The target is a hemerythrin HHE cation binding domain-containing protein from Alphaproteobacteria: MRGGERLQSGSAWEGGSRPDGGISKIGDACRSCLEQAIRKFETNHGRILTACEELEGLADGLPALPTNGSHLRLARRMGALLRDVHAEEEREILPVFASALGEEAVRDSVATLTEEHRTDEAFADEVCEVLMEWIAGERHHDAATLGYMLRGLFDNLRRHTARERDQLIGPACRRLASG

The starting binder is an antibody Fv: VH: QVQLQQSGAELVKPGASVKLSCKASGYDFTHYFMYWVKQRPGQGLEWIGEIYTKNDKTNFNEKFKSKATLTVDKSSSTAYMQLSSLTSEDSAVYYCTRMHAFDYWGQGTLVTVSA VL: DIQMTQSPASLSVSVGETVTITCRASENIDNDLAWYQQKQGKSPQLLVYAASNLADGVPSRFSGSGSGTQYSLKINSLQSEDFGSYYCQHEDDYILTFGGGTKLEIK

A model of the two together, with the target as the first chain:
């Protein structure tokens, strides 16, 4: 997927205001942008959750390493995967959700999710560095410690994607169904 | 936006060396592998090697291990590839690329080795 | 090292036809396979990752499939902008491998 190359589709957002300042309806251009943002979000969640399955398999098999090379791919790619996904979400996905659902209504959720992006990226770096050392034979940590780190990482990522689904995708899908 | 901007075309003589550059912008350069790929005219893509920009660790296709040297300059977010002892077989377009969940490719640098 | 064997090497087709390009790995690669498109004079671009997931902005007439050692890229109802070269790609530890490529030409 080529992030940053694709522009937000559609023209200026269209929507009616309620007397109390709420948005009661989503225009056709706004609907199309939101539908596309949901698809991007779900695609990215798929990538993250697939990586979580690989992390779990790795943790379950320690001290044995997979024969298919998945541990090497995880160690090399996980940090970049998270950063690319998080950057696309922050630049191109979350703003569409904020516009469609209301900036004030999602402000705290977006702030919390963005903060979690940094925390998860940093933790992934730590886990992957230990994993690279383990693979290289520089085993300063035992298998139980590495396993605990791997489980902490995929648990955090699963919770994060579940929160994005519950706080953003769910409400957005309900908004599209009511319009 | 993520961008990889490569240096301009090179016309060089056999036996010389050339150093190609790939300047990255729009992301934190030090958290990614940078890959280098060769494409001879009318031919397919061939992986040369990679460098992890955080710690400068490199891995190479065995075919290119004595041909290519990969370095980075973190302060300028620039990756370099030096090709040595050039022959006509080294005439190609060379790409830098970041090929993870989201791929970004430089525009390519044409190297022509001609007597 | 894992070998990637891509076929056919070239194909002359007309707009509107359906084409299938195949890629065979020398061993199980567990769906860790990407497809790239390279239009004449341009850098490659990702089409499919993880065997079957379309990259963002890729038209739905493209689809990837396969498992184990056998993978395919299918283009339904070929358009004029689809001509160019296609490559499968796999990355194992310390080894990145491209297939030999398929050149798709206008008949």
């Amino acid at each position: 997927m080529r992030g940053g190359e694709r522009l937000q589709s559609g023209s200026a957002w269209e929507g009616g205001s309620r007397p109390d300042g709420g948005i009661s309806k989503i225009g056709d251009a706004c609907r199309s942008c939101l539908e596309q943002a949901i698809r991007k979000f779900e695609t990215n969640h798929g990538r993250i959750l697939t990586a979580c399955e690989e992390l779990e398999g790795l943790a379950d098999g320690l001290p044995a390493l997979p024969t298919n090379g998945s541990h090497l791919r995880l160690a090399r790619r996980m940090g970049a995967l998270l950063r690319d996904v998080h950057a696309e979400e922050e630049r191109e996905i979350l703003p569409v959700f904020a516009s469609a659902l209301g900036e004030e209504a999602v402000r705290d959720s977006v702030a919390t999710l963005t903060e979690e992006h940094r925390t998860d990226e940093a933790f992934a770096d730590e886990v992957c560095e230990v994993l690279m050392e383990w693979i290289a034979g520089e085993r300063h940590h035992d298998a139980a410690t590495l396993g605990y780190m791997l489980r902490g990482l995929f648990d955090n990522l699963r919770r994060h994607t579940a929160r994005e689904r519950d706080q953003l995708i769910g409400p957005a899908c309900r908004r599209l169904a009511s319009g | 936006q993520v961008q990889l901007q490569q240096s301009g075309a090179e016309l060089v003589k056999p036996g010389a060396s050339v150093k190609l550059s790939c300047k990255a912008s729009g992301y934190d350069f030090t958290h990614y592998f940078m890959y280098w790929v060769k494409q001879r005219p009318g031919q397919g893509l061939e992986w040369i090697g990679e460098i992890y920009t955080k710690n400068d660790k490199t891995n190479f296709n065995e075919k290119f291990k004595s041909k290519a040297t990969l370095t980075v300059d973190k302060s300028s977010s620039t990756a370099y590839m030096q090709l040595s002892s050039l022959t006509s077989e080294d005439s190609a377009v060379y790409y830098c690329t970041r090929m993870h969940a989201f791929d970004y490719w430089g525009q390519g640098t044409l190297v022509t080795v001609s007597a | 090292d894992i070998q990637m064997t891509q076929s056919p090497a070239s194909l002359s087709v007309s707009v509107g036809e359906t084409v299938t390009i195949t890629c065979r790995a020398s061993e199980n690669i567990d769906n860790d396979l990407a497809w790239y498109q390279q239009k004449q004079g341009k850098s490659p671009q990702l089409l499919v990752y993880a065997a079957s997931n379309l990259a963002d902005g890729v038209p739905s007439r493209f689809s990837g499939s396969g498992s184990g050692t056998q993978y395919s890229l299918k283009i339904n109802s070929l358009q004029s902008e689809d001509f160019g070269s296609y490559y499968c790609q796999h990355e194992d530890d310390y080894i990145l491998t491209f297939g030999g490529g398929t050149k798709l030409e206008i008949k």

The site is mostly helical and rich in arginine. Target residues Arg47, Arg73, Arg76, Arg77 and Arg83 share it with acidic Asp84 and Glu88, nonpolar Leu72, Ala80, Leu81 and Val85, and a loop around Asn68.

Antibody residues carry H: or L: for the heavy or light chain and are numbered sequentially along each; target residues have no prefix. Every structure and binding outcome here is a computational estimate, and none has been measured. Each round is compared with the parent sequence, the best design up to that point.

## Round 1: Three loops

What happens with tyrosine in place of H:Phe33, serine in place of L:Asp32 and leucine in place of L:Asp56? H:Phe33 rests against Arg76, L:Asp32 forms salt bridges with Arg73 and Arg77, and L:Asp56 sits near the similarly charged Glu88.

The trio is predicted to diminish binding sharply, and no reliable pose emerges. Serine cannot form salt bridges, which may outweigh any relief from repulsion at Glu88.

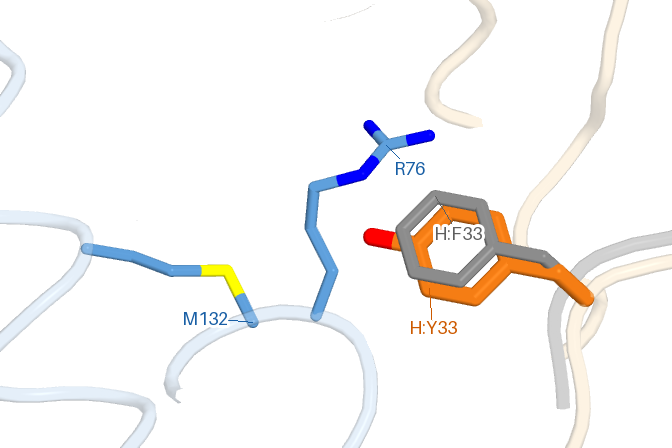
Tyrosine (orange) in place of H:Phe33 (gray), overlaid on the parent pose with target Arg76 and Met132 (blue). The close-ups each come from a single predicted structure, whose polar contacts are dashed; the description keeps to bonds found in a majority of the models.

## Round 2: Beside the interface

How does the antibody take serine in place of H:Asp103 and leucine in place of L:Ala55? Neither original residue touches the target consistently.

Predicted binding is greatly diminished, with no dependable placement for the antibody. Direct contacts do not explain the loss.

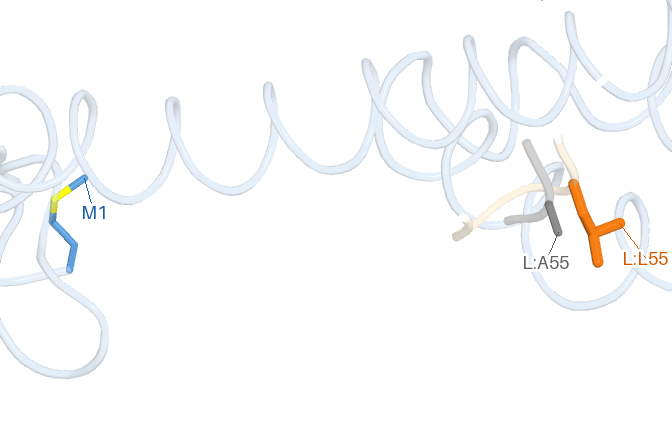
Leucine in place of L:Ala55, shown with target Met1.

## Round 3: Two heavy-chain rings

What about tyrosine in place of H:Phe33, this time with histidine in place of H:Lys54? The phenylalanine lies against Arg76, and the lysine pairs with Glu129.

Together they are predicted to diminish binding severely, leaving the pose uncertain. Mostly neutral histidine may be a poor partner for Glu129, though neither mutation is tested alone.

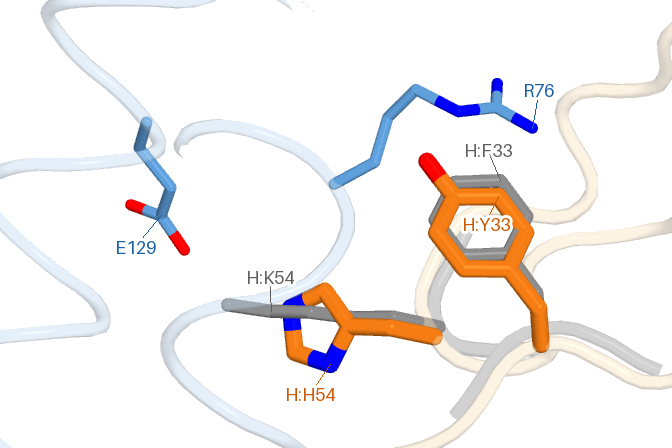
Tyrosine in place of H:Phe33 and histidine in place of H:Lys54, overlaid on the parent pose with target Arg76 and Glu129.

## Round 4: An amide and an indole

What follows from asparagine in place of H:Lys54 and tryptophan in place of L:Tyr94? The lysine has its salt bridge to Glu129, while the tyrosine only grazes Arg76.

A steep drop in binding is predicted, without a trustworthy pose. Both replacements for H:Lys54 give up its charge, a possible common cause, but the bulky tryptophan could also be responsible.

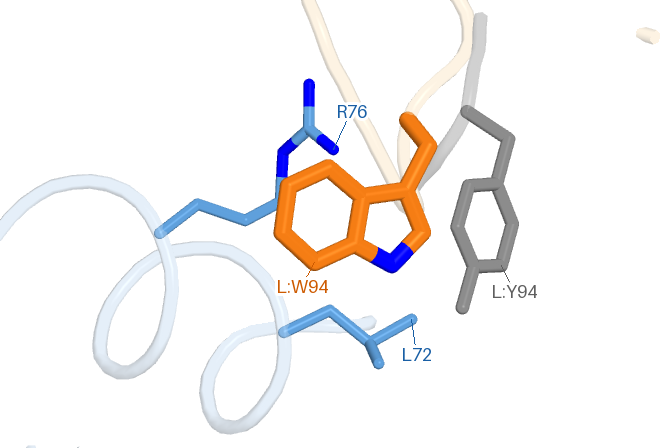
Tryptophan in place of L:Tyr94, overlaid on the parent pose with target Leu72 and Arg76.

## Round 5: Two light-chain positions

What does glutamate in place of L:Ala55 do alongside tryptophan in place of L:Asp93? The alanine has no lasting contact, and the aspartate just brushes Leu72.

This pair is predicted to boost binding and becomes the parent sequence. L:Glu55 forms a salt bridge with Arg47 and L:Trp93 packs against Leu72, although the H:Gly26 backbone loses a hydrogen bond to Arg91. Both mutations plausibly help, matching an acid to a base and a greasy ring to a greasy side chain.

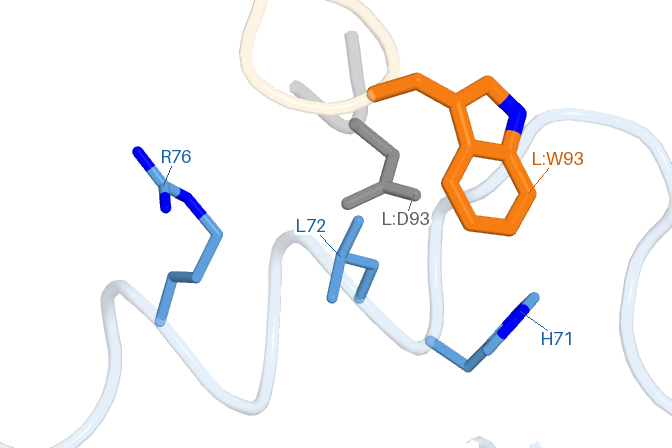
Tryptophan in place of L:Asp93, with target His71, Leu72 and Arg76.

## Round 6: Two aromatic contacts

How do histidine in place of H:Phe102 and arginine in place of L:Tyr94 fare? In this parent, H:Phe102 lies against Asp84 and Glu88 and makes a backbone hydrogen bond to Asp84. L:Tyr94 covers Leu72 and Arg76.

They are predicted to diminish binding. The pose shifts, histidine keeps only the packing against Asp84, and arginine finds no stable partner. Lost packing probably outweighs the gains elsewhere, including a hydrogen bond from H:His31 to Asp125.

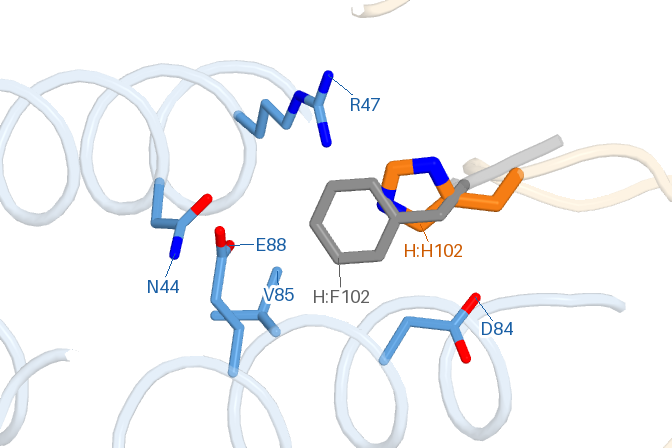
Histidine in place of H:Phe102, with target Asn44, Arg47, Asp84, Val85 and Glu88.

## Round 7: Hydroxyls and a glycine

What comes of tyrosine in place of H:Phe33, glycine in place of H:Arg98 and phenylalanine in place of L:Tyr94? Both original rings touch Arg76, L:Tyr94 also meets Leu72, and H:Arg98 pairs with Asp84.

Binding is predicted to diminish drastically, and the model settles on no convincing pose. Glycine is a natural suspect because it removes a salt bridge and can loosen the loop, but its effect is not isolated.

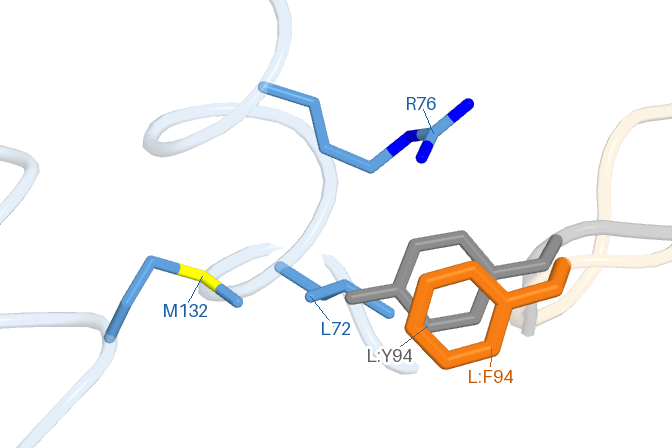
Phenylalanine in place of L:Tyr94, overlaid on the parent pose with target Leu72, Arg76 and Met132.

## Round 8: Charges in CDR-H3

What is the effect of aspartate in place of H:His100 and arginine in place of H:Phe102? The histidine sits on Ala80, and the phenylalanine spans Asp84 and Glu88.

The prediction is a boost to binding, so both mutations enter the parent sequence. In a shifted pose, H:Asp100 still sits on Ala80. H:Arg102 keeps the ring's contacts and the backbone hydrogen bond, adding a salt bridge to Glu88 and a hydrogen bond to Asn44. These may offset its closeness to positive Arg47, while the aspartate may suit the basic surroundings.

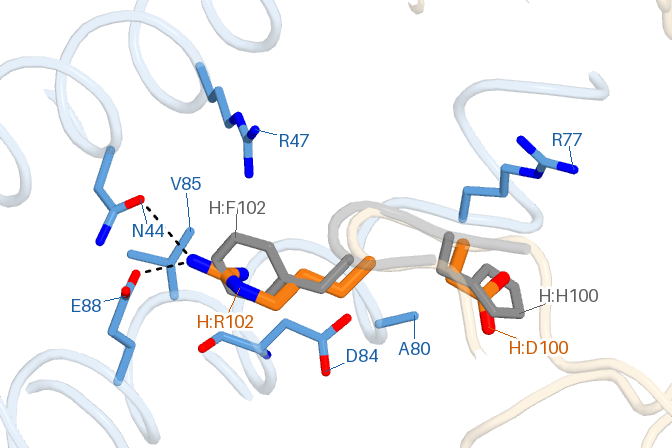
Arginine in place of H:Phe102 and aspartate in place of H:His100, with target Asn44, Arg47, Arg77, Ala80, Asp84, Val85 and Glu88.

## Round 9: Two amides and a lysine

Where do asparagine in place of H:Tyr32, lysine in place of H:Asp100 and asparagine in place of L:Asp32 lead? H:Tyr32 packs against Ala80 and Asp84 and hydrogen bonds to the latter. H:Asp100 touches Ala80, and L:Asp32 pairs with Arg73.

Predicted binding falls heavily, and no credible pose remains. Removing a ring and two acids while adding a positive charge likely fits this arginine-rich surface poorly.

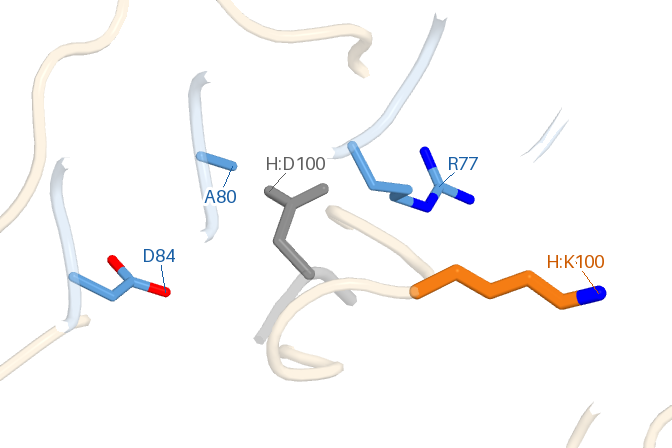
Lysine in place of H:Asp100, with target Arg77, Ala80 and Asp84.

## Round 10: Valine and glutamate

What changes with valine in place of H:Tyr32 and glutamate in place of L:Trp93? The tyrosine engages Ala80 and Asp84, while the tryptophan spreads over Gly69, His71 and Leu72.

The combination is predicted to diminish binding greatly. Valine scarcely reaches Ala80, and glutamate retains only Leu72. As the pose moves, CDR-H3 loses contacts with Ala80 and Asp84. A new salt bridge from H:Asp28 to Arg83 apparently cannot make up for two missing rings.

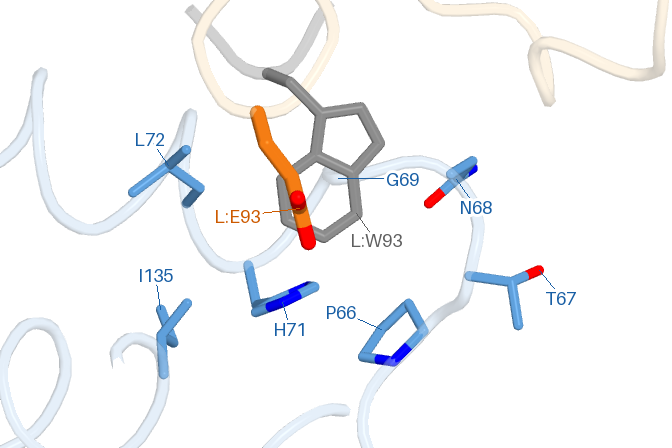
Glutamate in place of L:Trp93, with target residues including Gly69, His71 and Leu72.

## Round 11: The light chain's acids

How does the interface respond to glutamate in place of L:Asp32 and tyrosine in place of L:Glu91? L:Asp32 pairs with Arg73, and L:Glu91 bridges Arg76 and Arg77.

Binding is predicted to diminish. L:Glu32 preserves the Arg73 salt bridge and reaches Ser70, but L:Tyr91 offers only packing and a hydrogen bond to Arg76. The pose shifts, and L:Trp93 trades Gly69 and His71 for Arg76 and Met132. Losing the two salt bridges is the likeliest cost.

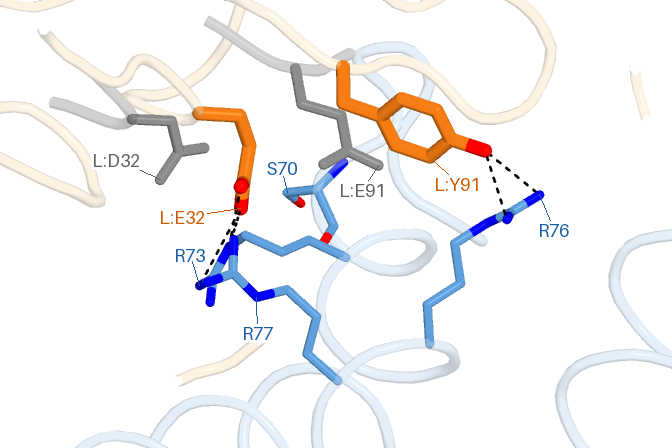
Tyrosine in place of L:Glu91 and glutamate in place of L:Asp32, with target Ser70, Arg73, Arg76 and Arg77.

## Round 12: Near Arg83 and Asn68

What do arginine in place of H:His31 and threonine in place of L:Asp92 bring? The histidine packs against Arg83 and hydrogen bonds to it, while the aspartate skims Asn68 and Gly69.

The predicted result is diminished binding. H:Arg31 gains a salt bridge to Asp125 but brings its charge close to Arg83, and L:Thr92 rests on Asn68. Other salt bridges form as the pose moves, yet H:Tyr32 and H:Arg98 lose their bonds to Asp84, and H:Tyr35 its bond to Arg76. Those central contacts may matter more than the new ones.

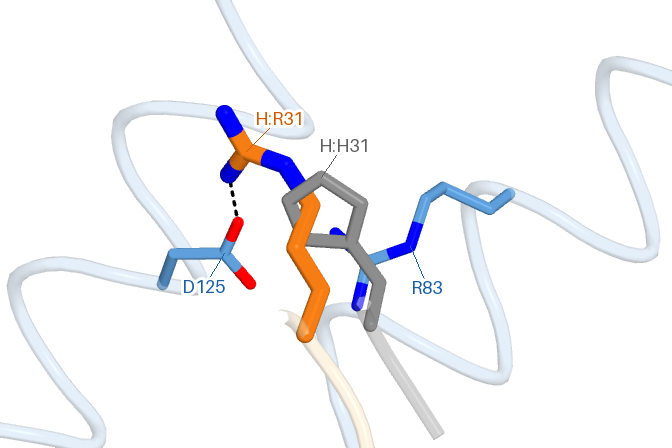
Arginine in place of H:His31, with target Arg83 and Asp125.

## Round 13: Three heavy-chain positions

What happens with tyrosine in place of H:Phe33, isoleucine in place of H:Met99 and phenylalanine in place of H:Arg102? H:Phe33 rests on Arg76, and the H:Met99 backbone hydrogen bonds to Arg77. H:Arg102 engages Asn44, Asp84 and Glu88 while sitting near Arg47.

These mutations are predicted to boost binding greatly, and all three join the parent sequence. H:Tyr33 adds a hydrogen bond to Arg76, while H:Ile99 hardly touches Arg77. The restored H:Phe102 keeps the backbone bond to Asp84 and packs against Arg47, Asp84, Val85 and Glu88.

Broader packing without charge repulsion may explain the gain, along with the new hydrogen bond, but credit cannot be divided. H:Tyr33 also appears in rounds 1, 3 and 7, so those losses may reflect its companion mutations or the different parents.

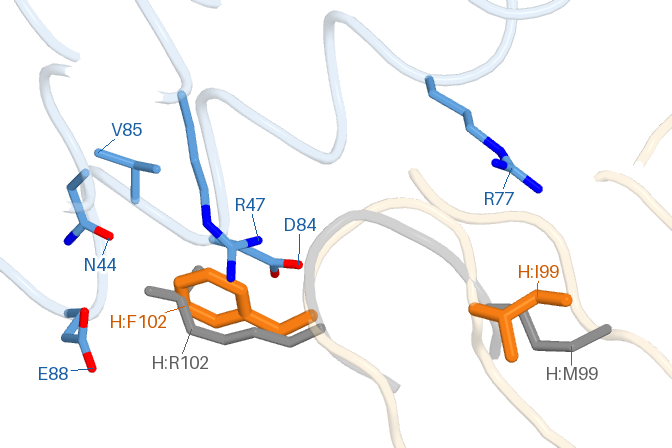
Phenylalanine in place of H:Arg102 and isoleucine in place of H:Met99, with target Asn44, Arg47, Arg77, Asp84, Val85 and Glu88.

## Round 14: Methionine and aspartate

How do methionine in place of H:Tyr32 and aspartate in place of L:Glu91 compare with the parent sequence? The tyrosine contacts Ala80 and hydrogen bonds to Asp84. The glutamate bridges Arg76 and Arg77, and also holds Arg73 through packing and a backbone hydrogen bond.

The pair is predicted to diminish binding sharply. In a shifted pose, methionine touches Ala80 and Arg83 but not Asp84, and aspartate keeps only Arg77. The missing hydroxyl and the acid's shorter reach probably both count.

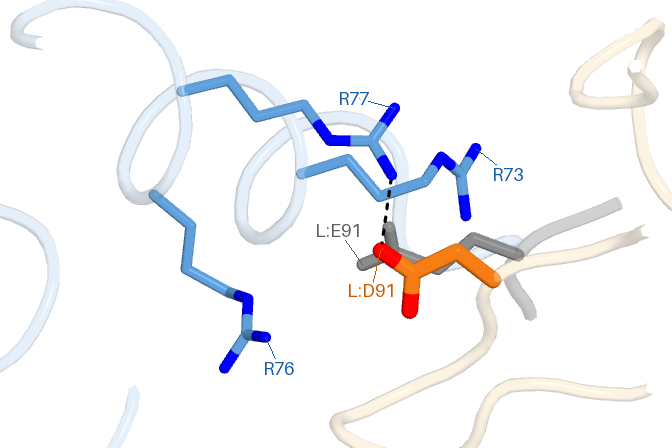
Aspartate in place of L:Glu91, with target Arg73, Arg76 and Arg77.

## What this target wants

The best design overall comes from round 13: VH: QVQLQQSGAELVKPGASVKLSCKASGYDFTHYYMYWVKQRPGQGLEWIGEIYTKNDKTNFNEKFKSKATLTVDKSSSTAYMQLSSLTSEDSAVYYCTRIDAFDYWGQGTLVTVSA VL: DIQMTQSPASLSVSVGETVTITCRASENIDNDLAWYQQKQGKSPQLLVYAASNLEDGVPSRFSGSGSGTQYSLKINSLQSEDFGSYYCQHEDWYILTFGGGTKLEIK

It differs from the start at H:Tyr33, H:Ile99, H:Asp100, L:Glu55 and L:Trp93. Its interface is modelled with confidence, and its predicted binding is far stronger.

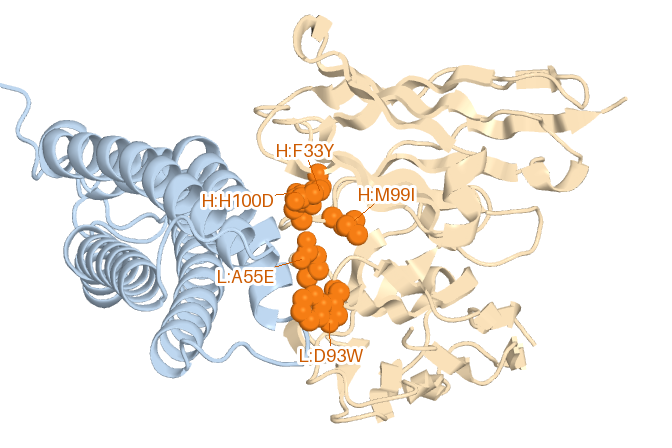
The final complex, with the target pale blue, the antibody pale orange and the side chains that differ from the start as orange spheres.

The predictions favor acids facing the target's arginines: L:Glu55 for Arg47, L:Asp32 for Arg73, H:Glu50 for Arg76, and L:Glu91, long enough to reach both Arg76 and Arg77. Asp84 is best served by H:Arg98, the hydroxyl of H:Tyr32 and the backbone of H:Phe102.

They also favor aromatic rings around these charge pairs. L:Trp93 and L:Tyr94 cover Leu72, H:Tyr33 and H:Tyr35 hydrogen bond to Arg76, H:Phe102 lies across Arg47, Val85 and Glu88, and H:His31 meets Arg83.

Although mutations are only ever tested in groups, the predictions argue against replacing H:Tyr32, L:Trp93 or L:Tyr94, shortening or neutralizing L:Glu91, and removing the charge of L:Asp32, H:Lys54 or H:Arg98. They also discourage new positive charges at H:31, H:100 or L:94, beside the target's own arginines.